Client: The target is nucleoside diphosphate kinase regulator from Alphaproteobacteria: MMNTQNQNPKNTEDPPVLLDATQMERLYGMAESLSVREPDVAEQLLNELNRAAVVAPGDLPHGVVTIGSSVTYFDETSQSEKTVTVVLPTDANIASQRISVLTPIGAALIGLAEGSAINWQTRNGEVRKLTITRVSPPGSDQV

The starting antibody Fv, numbered sequentially along each chain, is: VH: QVQLKQSDAELVKPGASVKISCKASGYSTTYYQIHWVKQKPEQGLDWIGYIRLRSGKSKYNEKFKDKVTLTADKSSSTASMHLNSLTSEDSAVYFCKRENNYYFYWGQGTTLTVSS VL: DILMTQSHKFMSTSVGDRVSITCKASQDIINPPAWYQQKPGRSPKVLIYSASNRYTGVPDRFTGSGSGTDFTLTISNVQSEDLTDYFCQQKNGFLQTFGVGTKLELK

Here is the predicted structure of the unmutated complex.
Amino acid sequence: MMNTQNQNPKNTEDPPVLLDATQMERLYGMAESLSVREPDVAEQLLNELNRAAVVAPGDLPHGVVTIGSSVTYFDETSQSEKTVTVVLPTDANIASQRISVLTPIGAALIGLAEGSAINWQTRNGEVRKLTITRVSPPGSDQV
Amino acid sequence: QVQLKQSDAELVKPGASVKISCKASGYSTTYYQIHWVKQKPEQGLDWIGYIRLRSGKSKYNEKFKDKVTLTADKSSSTASMHLNSLTSEDSAVYFCKRENNYYFYWGQGTTLTVSS
Amino acid sequence: DILMTQSHKFMSTSVGDRVSITCKASQDIINPPAWYQQKPGRSPKVLIYSASNRYTGVPDRFTGSGSGTDFTLTISNVQSEDLTDYFCQQKNGFLQTFGVGTKLELK
């Protein structure tokens, strides 16, 4: 049988999620501090972190999205590429394409590697497929 | 390697209470959810609930919320399931498990026998 | 809650055959299911995760497929040790549900 899973937009594979221990502790602590005021956001982030494998600091492979990474992805619905920088909420600025890790797209990208494809659900229930085509490390900026 | 070691089999009388424990070992164990599953002989698996080892926060299947209490001790990386007011319907093998999309760890199971 | 239905509790097969075990979700699922094998007295063992990914150490005669609501575990070239129980499992948020299982028996 042919493997057609990449051709089926409703049942895409969950790609590996990889975090180093420093990023895991930071993100987990952020979720804990949100748990009283924004419990649904906290729960979503904690569930994403539950998907992750943790490696020692310094052992994260190149091309894995971390806080500060610039991520270029292809949106199959709009048929366009977009580049965003995934940042902490206090550093977010939509006008400069800096998105918080707490946004649905920021949370979906963290810990993923170049070449990963993911499905995510928009607010109106549509499922969209994104493919990560490039990850630049923190401080690298432009594509 | 992550391992989940469960406490030994229990034989108890109706009306009693019991604690079944699950000790997680390995790197970064406290970040993860420990899930509990019930399996009666010749029957399927029922998901009971989970607990996060670090915070002690838990979620329950409504079916079990009056029967089961989950607790966690993050210093020992141990989750515990407390069952109250035992009846013969509680006789089962109970599993703890920890999984994400790439790692699937199950404890060895703890057999609970409630015998009048 | 999402129900996972395995339509056959029992399936008969012969060593060397190809068999397909099905699991149907009550609604479309975003998190594709896992497939487990369980031998008597043992913990469940994952075979397939995310509908189609073979777990480490699982023989390549086990394949998973499916999308939407319909998922299939296929065992090609059935071996005698494969004559045991198989079930699917899905997650929706924190909730987990399991199929009731399919026992594969010798014909």

Consultant: Every structure and binding effect here is computed, not measured.

Client: Take heavy Y to F at position 102. Does it retain, exceed or fall short of the starting design's binding?

Consultant: It is predicted to retain it, so the start remains our reference. In CDR-H3, Y102 hydrogen-bonds to the target's D14 backbone and rests against D14, P15 and P16. Phenylalanine, lacking the hydroxyl, keeps only P16. Target N50 also trades heavy Q33 for a backbone bond with heavy N100. The hydroxyl seems dispensable.

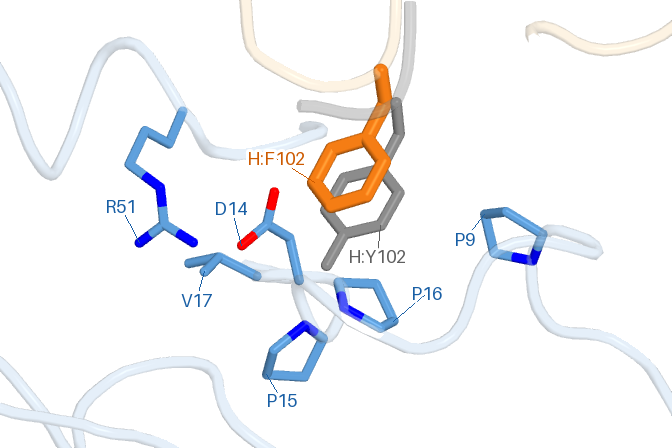
Heavy Y102F near target D14, P15 and P16, with the old side chain gray, the new one orange and target residues blue. Dashes in these pictures mark polar contacts in a single prediction; the text follows the consensus of the predictions, so the two can differ.

Client: Would light D to N at position 28 make a stronger or weaker candidate?

Consultant: Stronger, the prediction says, and it becomes the reference. The substitution removes a negative charge from CDR-L1, but neither residue steadily touches the target. The pose shifts and heavy Y102 leaves target P15, which doesn't explain the gain.

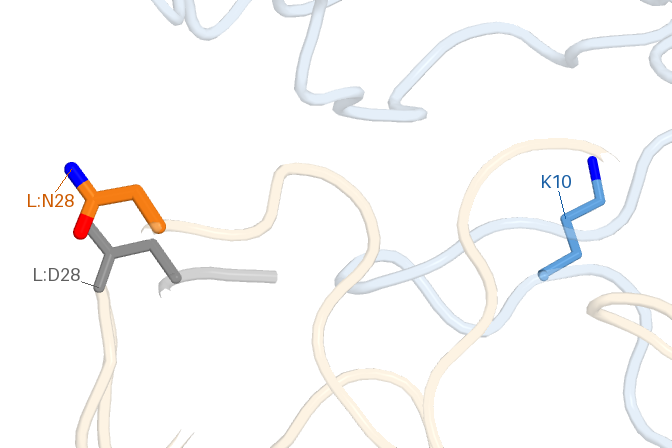
Light D28N with target K10.

Client: Does combining heavy S to A at position 28, T to S at 29, Q to K at 33 and L to P at 53 do anything to binding?

Consultant: Yes, it strengthens predicted binding, and all four carry forward. Heavy A28 lies against target V54 as serine did, while positions 29 and 53 make no steady contact before or after. Where Q33 leaned on target N50, K33 bonds to it through its backbone. In the shifted pose, heavy Y32 settles against target N50 and A52, bonding to the A52 backbone, while heavy R54 and Y103 lose contact with target E32 and A53, respectively. Better seating of CDR-H1 may help, but no single substitution can take credit.

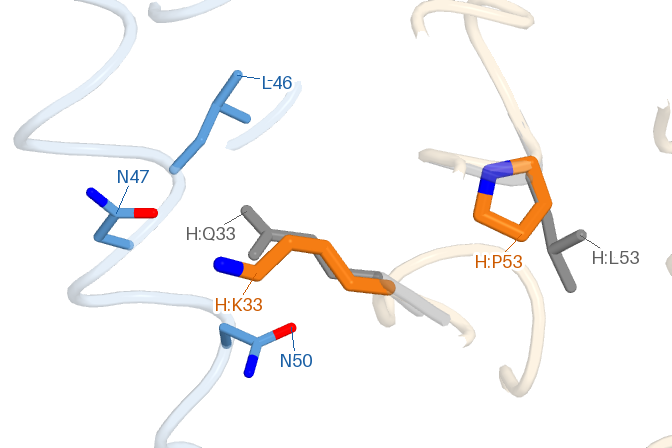
Heavy Q33K and L53P with target L46, N47 and N50.

Client: Does the antibody bind better with light Y to F at position 49?

Consultant: No, about the same in the model, so the reference stands. This framework tyrosine touches and hydrogen-bonds to target N11; phenylalanine does neither. As the pose moves, heavy Y102 regains target P15 and heavy K57 loses its salt bridge to target E43. The N11 bond appears to matter little.

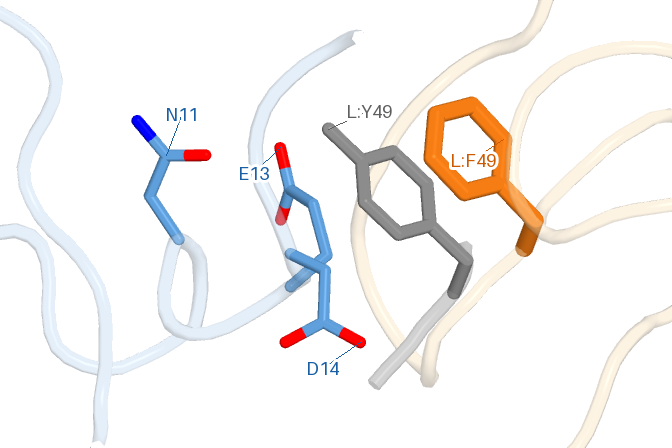
Light Y49F with target N11, E13 and D14.

Client: How does heavy R to Y at position 54 compare with the reference?

Consultant: It is expected to match it, and isn't kept. In CDR-H2, R54 forms a salt bridge with target E25 and lies against Y28. Tyrosine hydrogen-bonds to E25 and spreads over E25, Y28 and E32, so a polar ring can plausibly substitute for charge on this helix. With the shift, heavy Y102 bonds to the target's D14 backbone, while the heavy K57 bridge and light Y49 bond disappear.

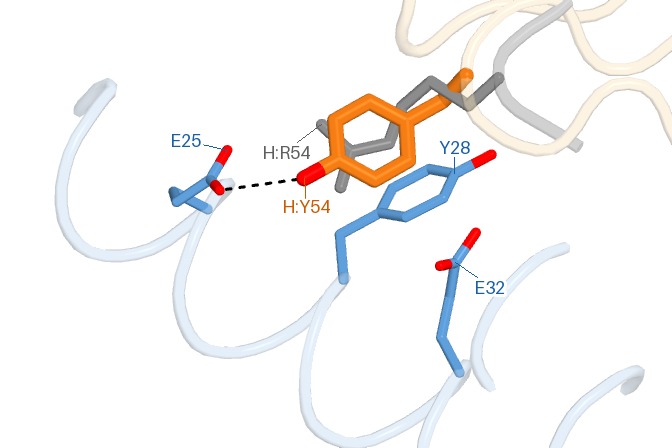
Heavy R54Y with target E25, Y28 and E32.

Client: Is the candidate stronger or weaker with heavy Y to W at position 27 and Y to L at 31, plus light Y to H at 49 and Y to L at 55?

Consultant: Weaker, as computed, so we discard it. The pose shifts, and heavy W27 keeps target A21, V54 and A56 but exchanges V55 for P57. Heavy L31 still meets target M24, E25 and Y28, but cannot make tyrosine's hydrogen bond to E25. Light positions 49 and 55 let go of target N11 and Q5, respectively. Heavy Y32 and Y103 pick up target M24 and A53, apparently without compensating. The lost E25 bond is a plausible cost, though it isn't isolated.

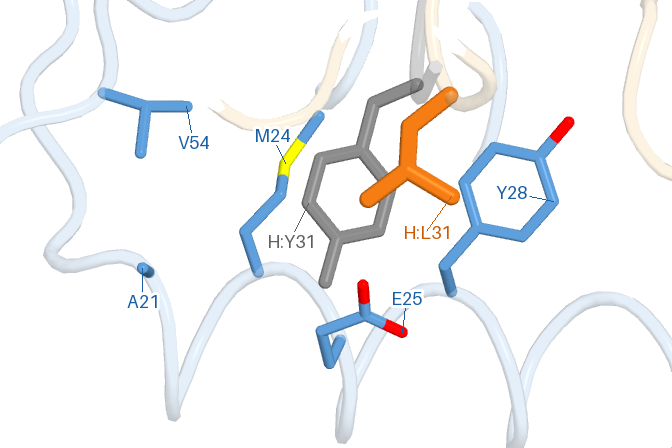
Heavy Y31L with target A21, M24, E25, Y28 and V54.

Client: Does heavy Y to K at position 102 affect binding at all?

Consultant: Not really; it is predicted to be neutral and isn't adopted. The reference tyrosine touches target D14 and hydrogen-bonds to R51, whereas lysine finds no steady partner. The pose moves, again losing the heavy K57 bridge and light Y49 bond. Even the ring seems optional here.

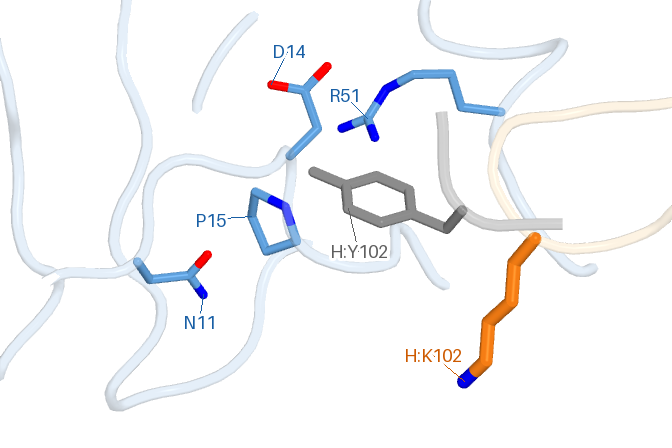
Heavy Y102K with target N11, D14, P15 and R51.

Client: Is binding better with heavy L replacing R at position 52?

Consultant: No, the prediction is far worse, and arginine stays. From CDR-H2, R52 makes a salt bridge with target E43, hydrogen-bonds to N47 and rests on L46. Leucine offers neither charge nor side-chain hydrogen bonds, and the model can no longer place the antibody reliably. I infer that R52 anchors it to this helix.

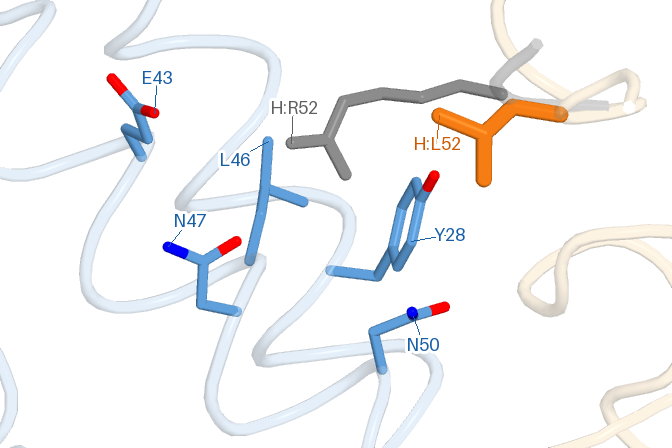
Heavy R52L with target Y28, E43, L46, N47 and N50.

Client: Consider heavy S to A at position 58, E to D at 99, Y to A at 102 and Y to D at 103. Does that retain, exceed or fall short of the reference's binding?

Consultant: It retains it, by prediction, leaving the reference unchanged. Position 58 has no steady contact either way. Heavy E99's backbone bond to target N50 fades to a graze with aspartate. Heavy A102 gives up target D14 and R51, and D103 gives up P9. The shifted pose also lacks the heavy K57 bridge and light Y49 bond. These CDR-H3 tyrosines appear to add little overall.

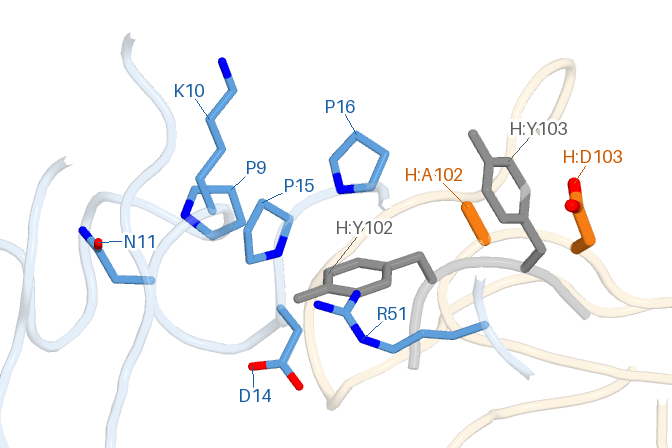
Heavy Y102A and Y103D with target residues including P9, D14 and R51.

Client: Would heavy E to D at position 99, Y to A at 102 and Y to N at 103, with light N back to D at 28, be stronger or weaker?

Consultant: Neither; it models as equivalent and isn't kept. Heavy D99 preserves the backbone bond to target N50, while heavy A102, heavy N103 and light D28 have no steady partners. The pose shifts, with the same heavy K57 and light Y49 losses. Restoring the light aspartate brings no net penalty, so asparagine's earlier advantage may depend on context.

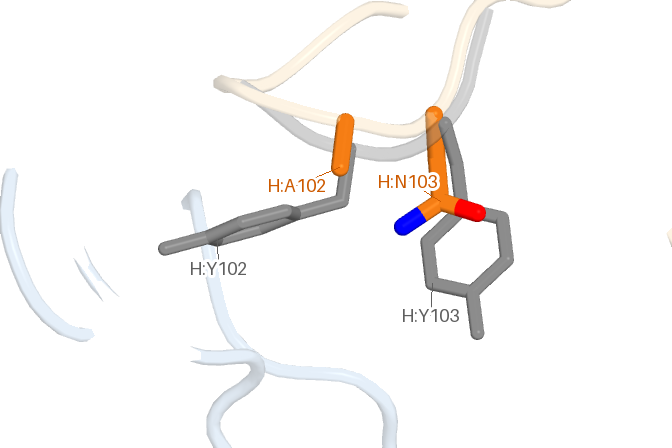
Heavy Y102A and Y103N, with the old binder laid onto the new pose and no target residue close enough to draw.

Client: Does heavy Y to E at position 103 do anything to binding?

Consultant: Yes, it greatly strengthens predicted binding, giving a new reference. Tyrosine lay against target P9; glutamate only brushes A53. The pose shifts: heavy N100 moves its hydrogen bond from the target's R51 backbone to that of A52, nestling against A52, and heavy N101 pairs backbone to backbone with R51. Heavy Y32 stops leaning on A52, and light Y49 loses its N11 bond.

The gain may come from reseating CDR-H3. Negative charge or removal of the ring isn't a sufficient explanation, since aspartate and asparagine here brought no gain, albeit alongside other substitutions.

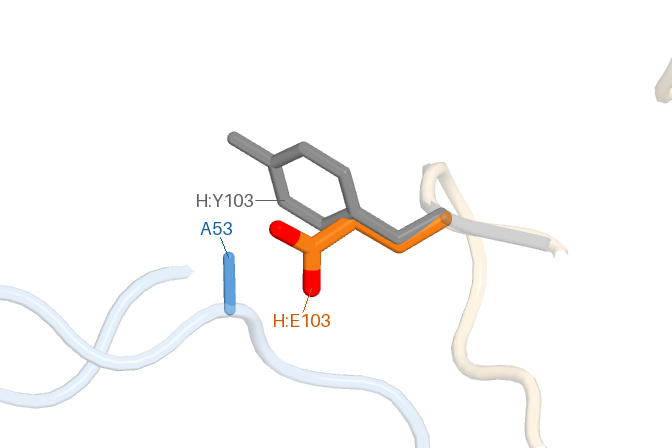
Heavy Y103E with target A53, the old binder laid onto the new pose.

Client: Does the antibody bind better with light I to Y at position 30?

Consultant: No, computed binding is about the same, so isoleucine remains. This CDR-L1 residue sits against target strand residues N119 and V127. Tyrosine keeps both and adds a bond from its backbone to N119. The patch seems to accept either bulky side chain.

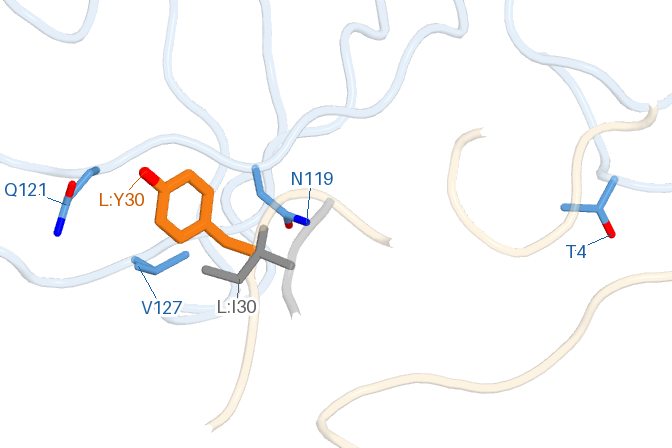
Light I30Y with target T4, N119, Q121 and V127.

Client: How do heavy Y to W at position 32, E to R at 99 and Y to M at 102, with light S to V at 50, compare with the reference?

Consultant: They fall far short in predicted binding and are dropped. Heavy W32 loses tyrosine's bond to the target's A52 backbone and only skims N50. Heavy R99 loses its backbone bond to N50. Heavy M102 abandons target P16 and V17, including a bond to the V17 backbone.

In the shifted pose, light V50 newly touches target E13 and heavy R98 bonds to the N50 backbone. However, the heavy R54 and K57 bridges to target E32 and E43 break, as does heavy N100's bond to A52. Disruption around target N50 to A52 is a likely cause, though I can't single out a substitution.

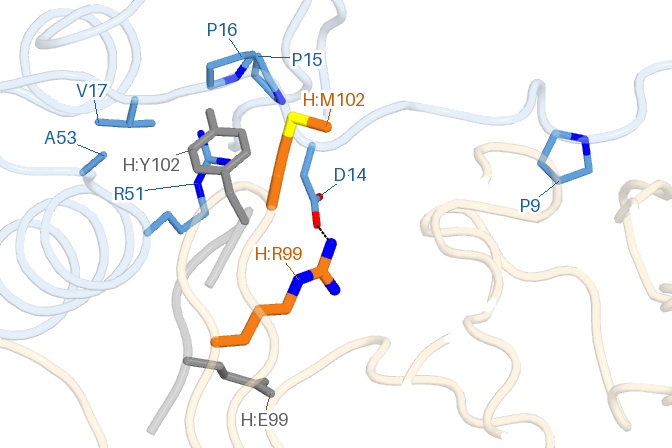
Heavy Y102M and E99R with target residues including P16, V17 and R51.

Client: Would heavy K to N at position 57 be stronger or weaker?

Consultant: Neither, the model suggests, so lysine stays. Shorter, uncharged asparagine loses this CDR-H2 salt bridge to target E43, while heavy Y32 gains contact with target A52 and a bond to the V54 backbone. The bridge seems secondary, perhaps because heavy R52 already pairs with E43.

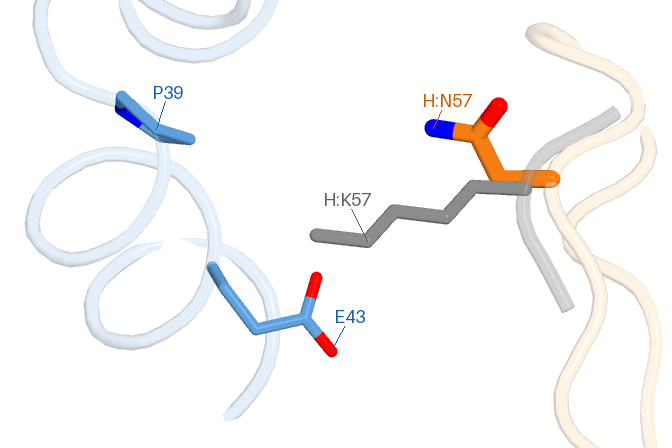
Heavy K57N with target P39 and E43.

Client: Does heavy Y to N at position 32 and K to G at 33, with light Y to R at 49 and Y to I at 55, change binding?

Consultant: Yes, it sharply weakens predicted binding, and the reference holds. No dependable pose emerges. In the reference, heavy Y32 and K33 both touch target N50; Y32 bonds to the A52 backbone, and K33 to N47 and N50. Neither light tyrosine has a steady contact, so I suspect the shrunken CDR-H1 side chains, without being able to separate the effects.

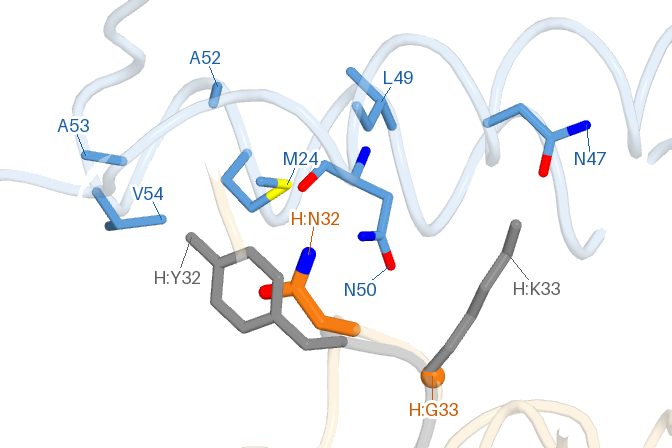
Heavy Y32N and K33G with target residues including N47, N50 and A52, the variant laid onto the earlier design's pose.

Client: Which design comes out best overall?

Consultant: The one carrying light N28 and heavy A28, S29, K33, P53 and E103. It has a confidently modelled interface and far better predicted binding than the start: VH: QVQLKQSDAELVKPGASVKISCKASGYASTYYKIHWVKQKPEQGLDWIGYIRPRSGKSKYNEKFKDKVTLTADKSSSTASMHLNSLTSEDSAVYFCKRENNYEFYWGQGTTLTVSS VL: DILMTQSHKFMSTSVGDRVSITCKASQNIINPPAWYQQKPGRSPKVLIYSASNRYTGVPDRFTGSGSGTDFTLTISNVQSEDLTDYFCQQKNGFLQTFGVGTKLELK

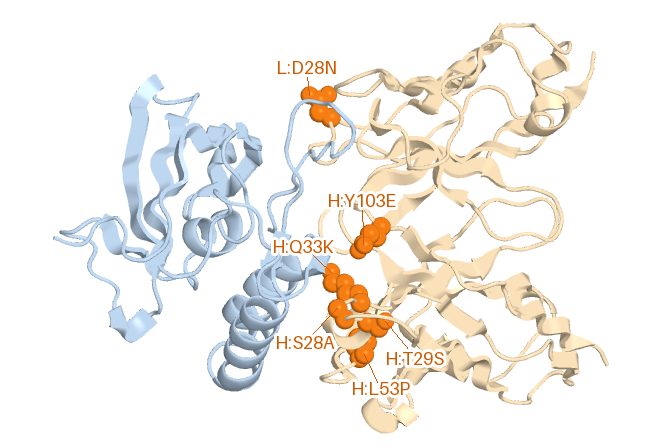
The final complex, target pale blue and binder pale orange, with side chains that differ from the start as orange spheres.

Client: What does this target want from a binder?

Consultant: The predictions favor a grip dominated by the heavy chain. The clearest need is arginine at heavy 52, facing target E43, L46 and N47. Around target N50 to A52, they favor heavy Y32 and K33 and hydrogen bonds from heavy E99, N100 and N101, with glutamate rather than tyrosine at heavy 103.

The target helix bearing E25 and Y28 suits large hydrogen-bonding side chains: tyrosine at heavy 31, and arginine or tyrosine at heavy 54. Heavy Y27 and A28 cover target V54, and a bulky residue at light 30 covers target N119 and V127.

Heavy 57 and light 49 look tolerant, as does heavy 102 before E103 is introduced. The predictions argue against leucine at heavy 52 and, less certainly because those substitutions come in groups, against replacing heavy Y31, Y32 or K33, or reversing the charge at heavy 99.